# Side-chain changes in a nanobody against an archaeal protein

The target is metallo-beta-lactamase domain-containing protein 1, from Archaea.

Target sequence: MVTSVRVIFEGWLHRKDDVLLEAHSTSTLVVTEGHKVLVDTSTKEQRAPLLQGLNAAGLRPEDIDILINTHLHRDHTGNNDLFTSALKMARSEERPDASFMCITEDAEVLPGINLMHTPGHSRGSMSVVVETDDRRYVIAGDAIPTRDNLEKWRPPMINYDRSVALDSMRRIAEIADVIVPGHGNAFEPDPSSWKKR

Starting nanobody (VHH), numbered sequentially along the chain: QVQLVESGGGLVQAGDSLRLSCAASGLIRGISIMGWFRQAPGREREFVASIFWNGNTNYGTDSVKGRFAISRDNAKNTMYLQMNSLKPEDTAVYYCAAIAWDYSGRGGAYWGQGTQVTVSS

Every structure and every gain, loss or neutral effect described here is computed, not measured.

## p.Arg29Asp

With p.Arg29Asp in CDR1, predicted affinity stays level with that of the starting nanobody, which remains the template until a variant surpasses it. Arg29 forms a salt bridge with target Glu33, whereas the negatively charged aspartate finds no lasting partner. The bridge therefore seems to contribute little.

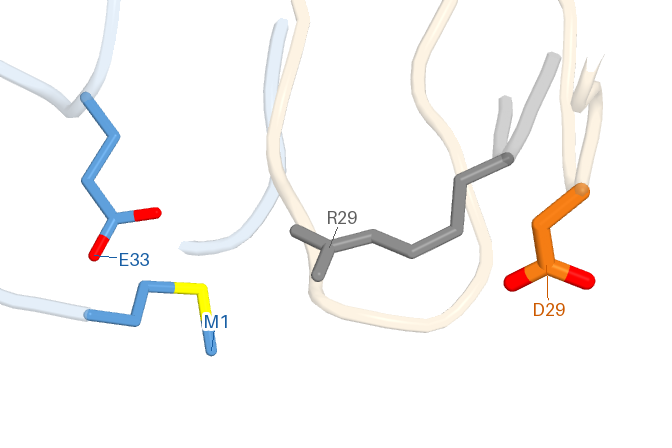
The p.Arg29Asp site with target Met1 and Glu33, showing the old side chain in gray, the new one in orange and target residues in blue. Dashes in these pictures mark polar contacts in a single prediction; the text goes by what most predictions agree on, which may be fewer bonds.

## p.Ile99Trp and p.Ala109Ile

Together, the CDR3 changes p.Ile99Trp and p.Ala109Ile weaken the modelled interaction. Ile99 lies against target Ile66, Leu87 and Met89; tryptophan gives up Met89 and reaches His35 and Asp65. Binder residue 109 keeps target Asp65 but loses Leu87, as does framework Trp111. The added bulk may disturb packing around that leucine, though neither change is tested alone.

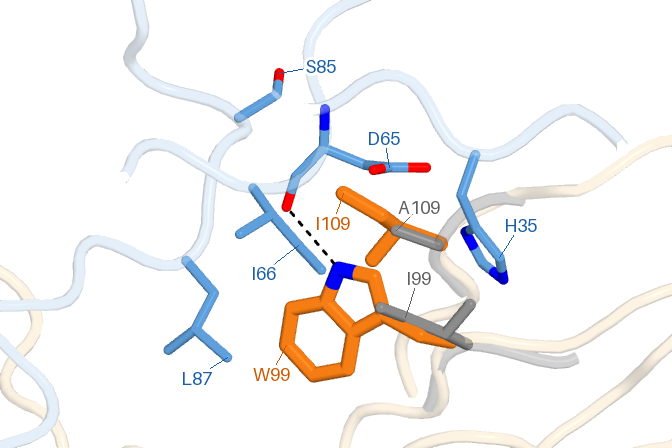
The p.Ile99Trp and p.Ala109Ile changes near target His35, Asp65, Ile66 and Leu87, with the old binder superimposed on the new pose.

## p.Asn58Asp and p.Ala109Arg

Combining p.Asn58Asp in CDR2 with p.Ala109Arg in CDR3 leaves predicted binding about the same. Asp58 stays against target Cys102 and hydrogen-bonds to Thr104. Arg109 loses alanine's contact with target Leu87 but bonds to the backbone of Glu62 and Ser85. The new bonds may only repay the cost of taking charged groups out of water.

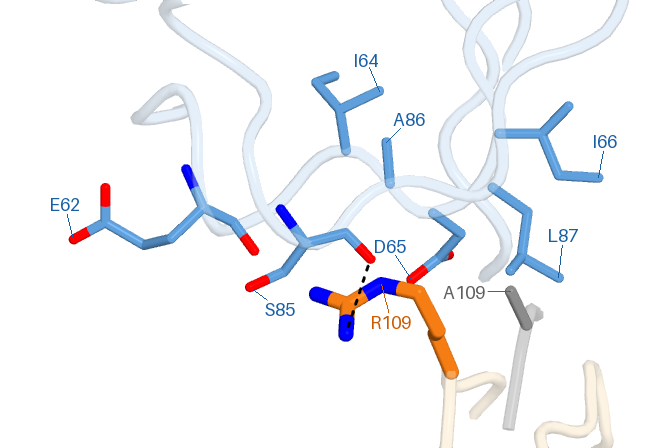
The p.Ala109Arg change among target Glu62, Asp65, Ser85, Ala86 and Leu87.

## p.Asn58Thr

The CDR2 change p.Asn58Thr is expected neither to help nor to hurt. Asparagine rests against target Cys102 and Thr104; threonine leaves Thr104 and adds a hydrogen bond to the Cys102 backbone. One small polar residue apparently serves as well as another here.

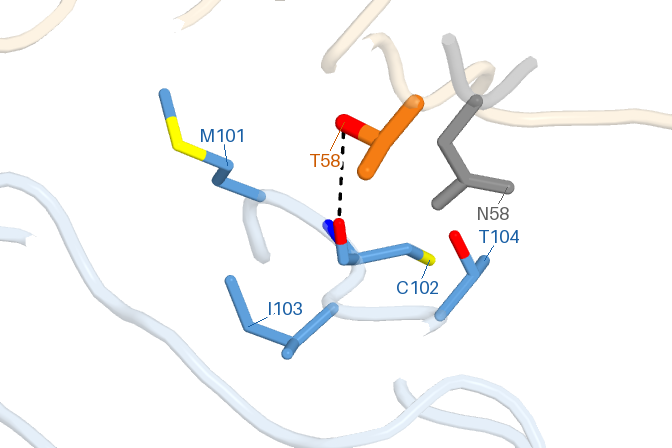
The p.Asn58Thr change beside target residues Met101 to Thr104.

## p.Gly105Arg

Predicted affinity holds steady with p.Gly105Arg in CDR3. Glycine only grazes target Glu33 and Gly34, while arginine leans on Glu33 and makes a main-chain hydrogen bond with Gly34. Closer contact with this loop seems to bring little reward.

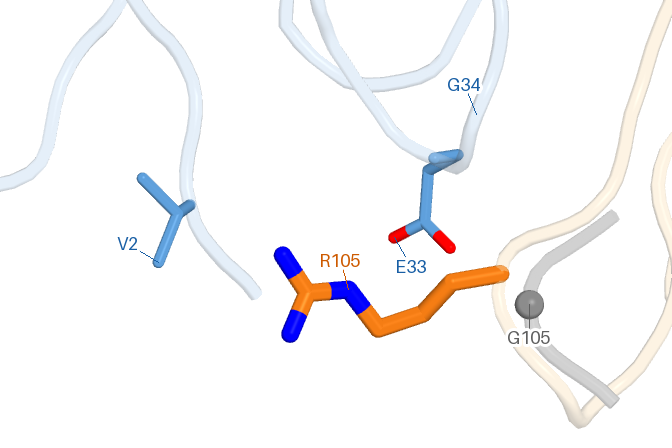
The p.Gly105Arg change with target Val2, Glu33 and Gly34.

## p.Ser32Tyr

The modelled interaction is essentially unchanged by p.Ser32Tyr in CDR1. Serine skims target Glu108, Val109 and Leu110, whereas the larger tyrosine settles against His35, Leu110 and Pro111. Further contacts appear elsewhere, so the contacts alone do not explain the lack of benefit.

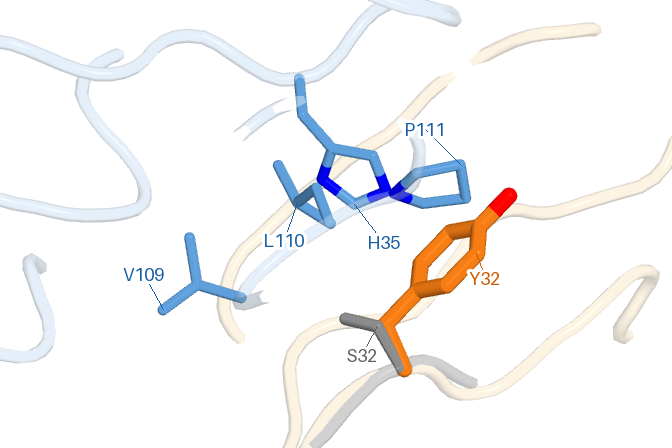
The p.Ser32Tyr change near target His35, Val109, Leu110 and Pro111, with the old binder overlaid on the new pose.

## p.Ile28Val and p.Asn56Val

The variant carrying p.Ile28Val in CDR1 and p.Asn56Val in CDR2 is a better predicted binder. Residue 28 has no stable target contact in either form. Val56 loses asparagine's hydrogen bond to target Glu105 but still lies against that residue.

Elsewhere, binder Phe52 meets target Glu108, binder Asn58 hydrogen-bonds to target Thr104, and the backbone of binder Ala100 bonds to target His35. The loops may be seated better, although the credit cannot be divided between the changes. Both enter the template.

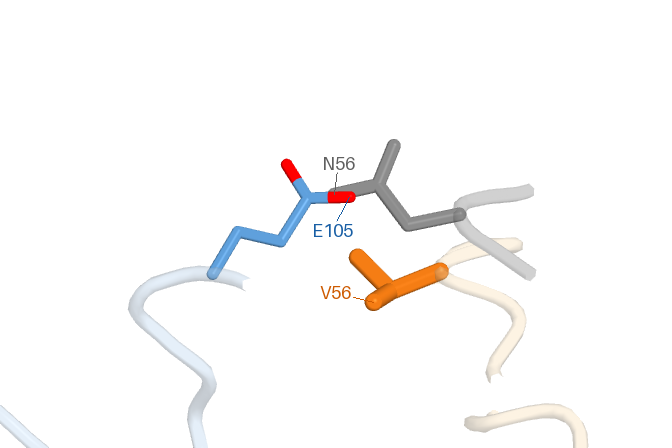
The p.Asn56Val change next to target Glu105.

## p.Ser50Lys and p.Ala100Pro

Predicted affinity falls sharply when p.Ser50Lys in CDR2 accompanies p.Ala100Pro in CDR3. Lys50 retains serine's contact with target Met101 and bonds to the Cys102 backbone; Pro100 keeps the backbone bond to target His35. However, binder Phe52, Asn58 and Trp101 all lose interactions. A long charged residue beside methionine, a loop stiffened by proline, or both could be responsible.

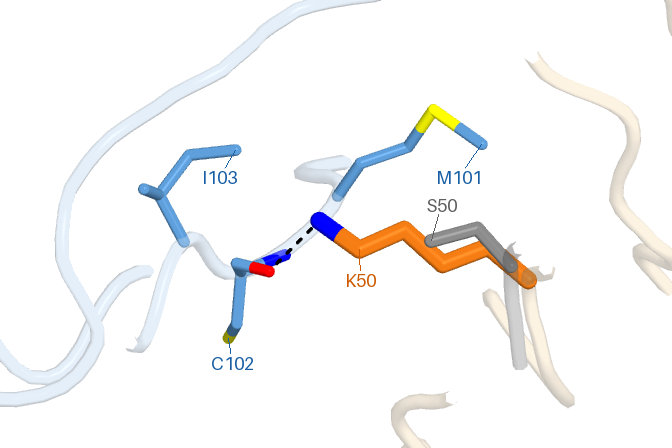
The p.Ser50Lys change beside target Met101, Cys102 and Ile103.

## p.Arg29Lys and p.Gly108Thr

The pair p.Arg29Lys in CDR1 and p.Gly108Thr in CDR3 is predicted to impair binding. The shorter Lys29 loses the salt bridge to target Glu33. Thr108 keeps glycine's backbone bond to target His35 and also bonds to Asp65, but binder Trp101 loses its hydrogen bonds to target Glu33 and His35. Since the salt bridge was dispensable earlier, threonine is the likelier cause.

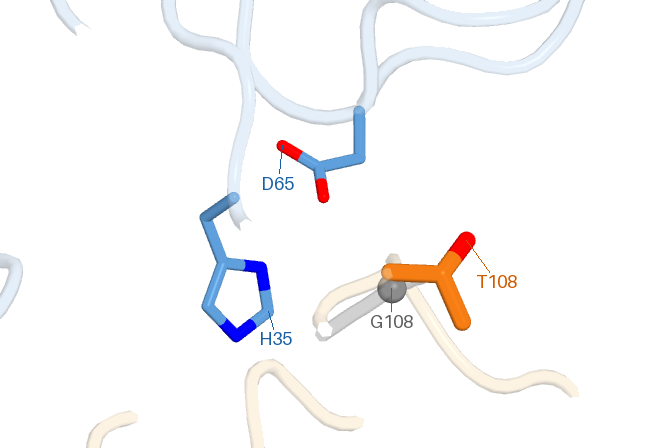
The p.Gly108Thr change with target His35 and Asp65.

## p.Gly105Ser

In CDR3, p.Gly105Ser makes no appreciable difference to predicted binding. Like glycine, serine merely brushes target Glu33 and Gly34. Taken with the arginine variant, this suggests a tolerant position at the edge of the interface.

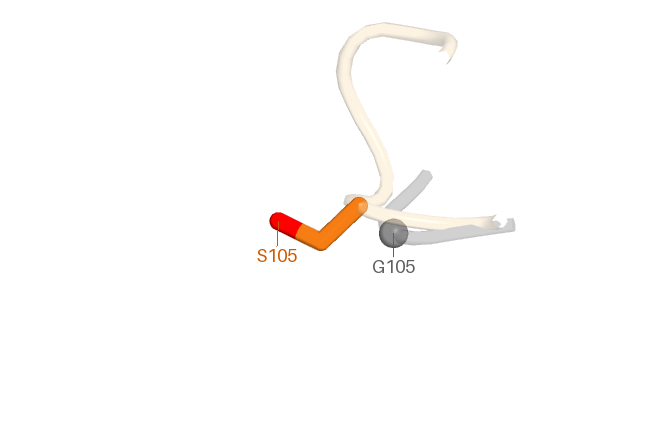
The p.Gly105Ser change, with no target residue near enough to be drawn.

## p.Gly107Leu

With p.Gly107Leu, also in CDR3, the modelled interaction gets much weaker. Glycine sits lightly beside target Glu33, Gly34, His35 and Asp65; leucine instead meets Leu110 and Pro111, and the binder shifts position. Binder Phe52 exchanges target Glu108 and Val109 for Ile103, and binder Ala100 loses its bond to target His35. The original arrangement probably needs glycine's small size or backbone freedom.

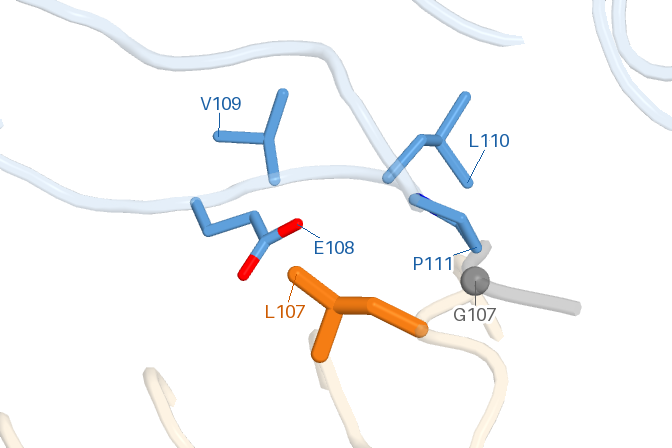
The p.Gly107Leu change near target residues Glu108 to Pro111, with the old binder superimposed on the new pose.

## p.Ser50Asn and p.Gly108Arg

Introducing p.Ser50Asn in CDR2 and p.Gly108Arg in CDR3 gives a far poorer predicted binder. Asn50 still touches target Met101, while the backbone bond from binder residue 108 moves from target His35 to Asp65. Despite new packing around target Leu87 and Met101, binder Phe52 and Trp101 lose interactions. Both changes enlarge small residues, so crowding at either site is plausible.

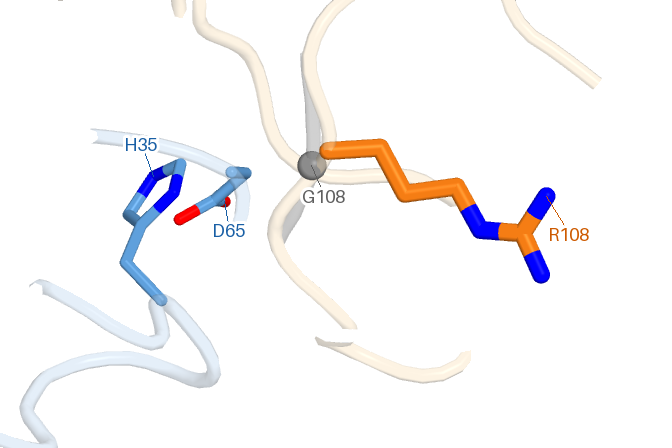
The p.Gly108Arg change with target His35 and Asp65.

## p.Ile33Lys and p.Ala100Pro

Pairing p.Ile33Lys in CDR1 with p.Ala100Pro in CDR3 is expected to hurt greatly. In the template, Ile33 contacts target Met101 and Val109, and Ala100 bonds to target His35. The variant cannot be placed reliably, so its contacts are unknown. A charge on that hydrophobic surface could be costly, but proline also appears in an earlier large predicted loss.

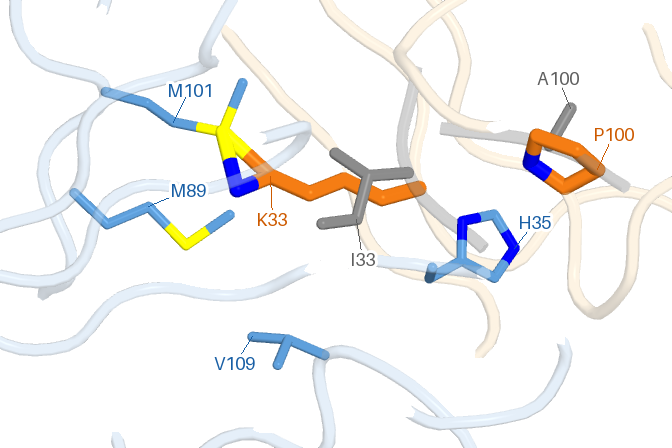
The p.Ile33Lys and p.Ala100Pro sites with target His35, Met89, Met101 and Val109.

## p.Phe52Val and p.Ile99Leu

When p.Phe52Val in CDR2 joins p.Ile99Leu in CDR3, predicted affinity falls. The Phe52 ring covers target Ala107, Glu108 and Val109, none of which the shorter valine holds. Leu99 preserves contact with target Ile66 and Leu87 and adds Leu110, making the missing ring the more probable explanation.

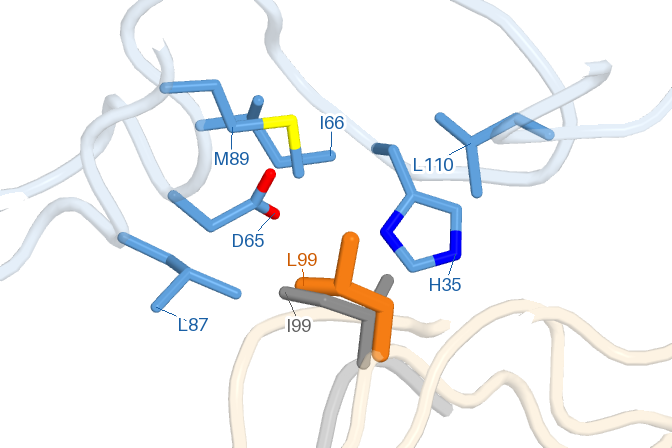
The p.Ile99Leu change among target His35, Ile66, Leu87, Met89 and Leu110.

## p.Phe52Asn and p.Gly105Glu

The changes p.Phe52Asn in CDR2 and p.Gly105Glu in CDR3 weaken the modelled interaction. Asn52 forfeits the ring's packing and scarcely reaches target Glu105. The binder's own Glu105 remains peripheral, near target Met1 and Glu33. Losing phenylalanine again seems the main cost, though repulsion from target Glu33 cannot be excluded.

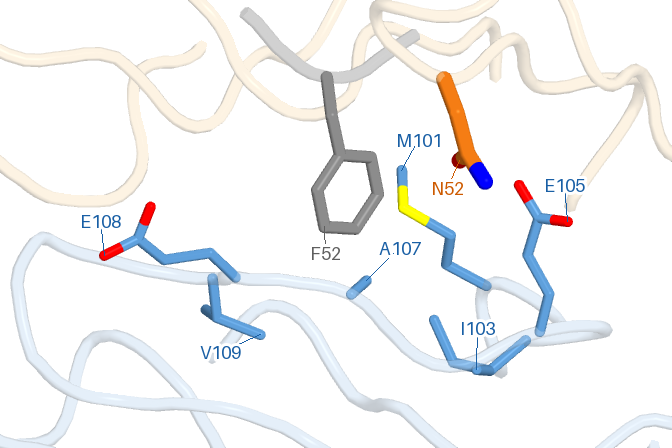
The p.Phe52Asn change near target Glu105, Ala107, Glu108 and Val109.

## p.Asn54Thr

The CDR2 change p.Asn54Thr is predicted to improve binding. Asparagine has no persistent target contact, and threonine only brushes target Glu108. Its binder neighbour Trp53, however, now lies against target Glu108 and Pro111 and bonds to the Glu108 backbone. The beta-branched threonine may reposition the loop, outweighing a lost hydrogen bond between binder Trp101 and target His35. The change joins the template.

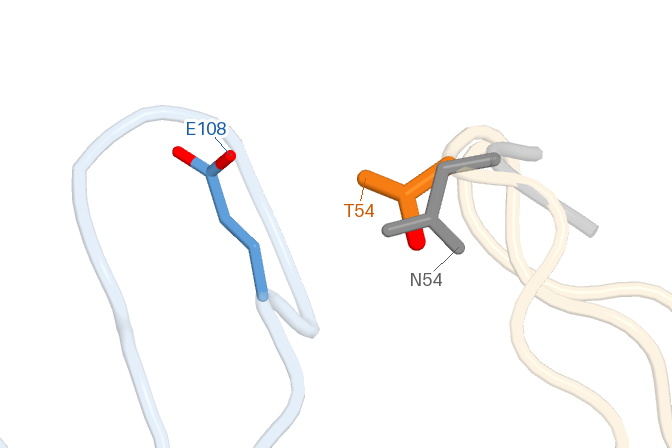
The p.Asn54Thr change beside target Glu108.

## p.Ala109Leu

With p.Ala109Leu in CDR3, predicted affinity rises, and the change is kept. Alanine in this template touches target Asp65, whereas leucine reaches the nonpolar Ala86 and Leu87. Hydrophobic contact with target Leu87 is a plausible reason: neither isoleucine nor arginine makes it from this position, although both are tested alongside other changes.

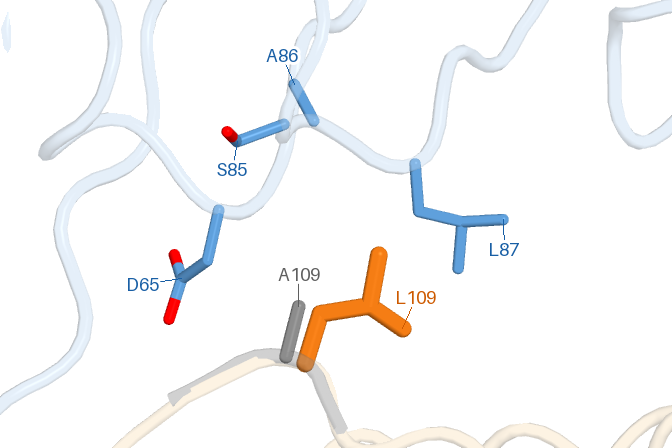
The p.Ala109Leu change with target Asp65, Ser85, Ala86 and Leu87.

## p.Ile28Val, p.Asn54Thr, p.Asn56Val and p.Ala109Leu together

The best design overall carries these four changes. It is a far better predicted binder than the starting nanobody, and its interface is modelled with confidence.

Final sequence: QVQLVESGGGLVQAGDSLRLSCAASGLVRGISIMGWFRQAPGREREFVASIFWTGVTNYGTDSVKGRFAISRDNAKNTMYLQMNSLKPEDTAVYYCAAIAWDYSGRGGLYWGQGTQVTVSS

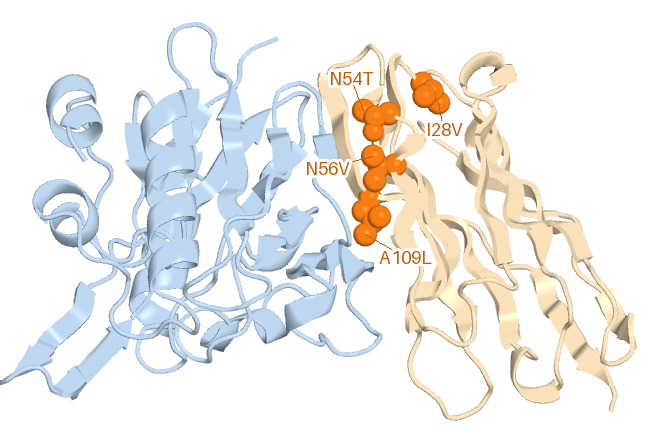
The whole final complex, with the target in pale blue, the binder in pale orange and side chains that differ from the start as orange spheres.

## What the predictions favor for this target

The predictions favor nonpolar side chains over the target's hydrophobic strands. Binder Ile33, Phe37, Ile99 and Leu109 gather around target Leu87, while binder Ile33, Phe47 and Phe52 cover target Met101. Binder Phe47 also pairs its backbone with that of target Ala98. Aromatic rings at binder positions 52 and 53 engage the target stretch from Ala107 to Pro111, apparently assisted by binder Thr54. Valines at binder positions 28 and 56 are favored as a pair, and a small polar residue suffices at 58.

In the binder, the models argue for keeping Gly107. Less directly, because the evidence comes from paired changes, they discourage enlarging Ser50 or Gly108, removing the Phe52 ring, or placing lysine at 33, tryptophan at 99 or proline at 100. The salt bridge from position 29 and added contacts from 32 or 105 make little predicted difference, so a new contact alone is no assurance of stronger predicted binding.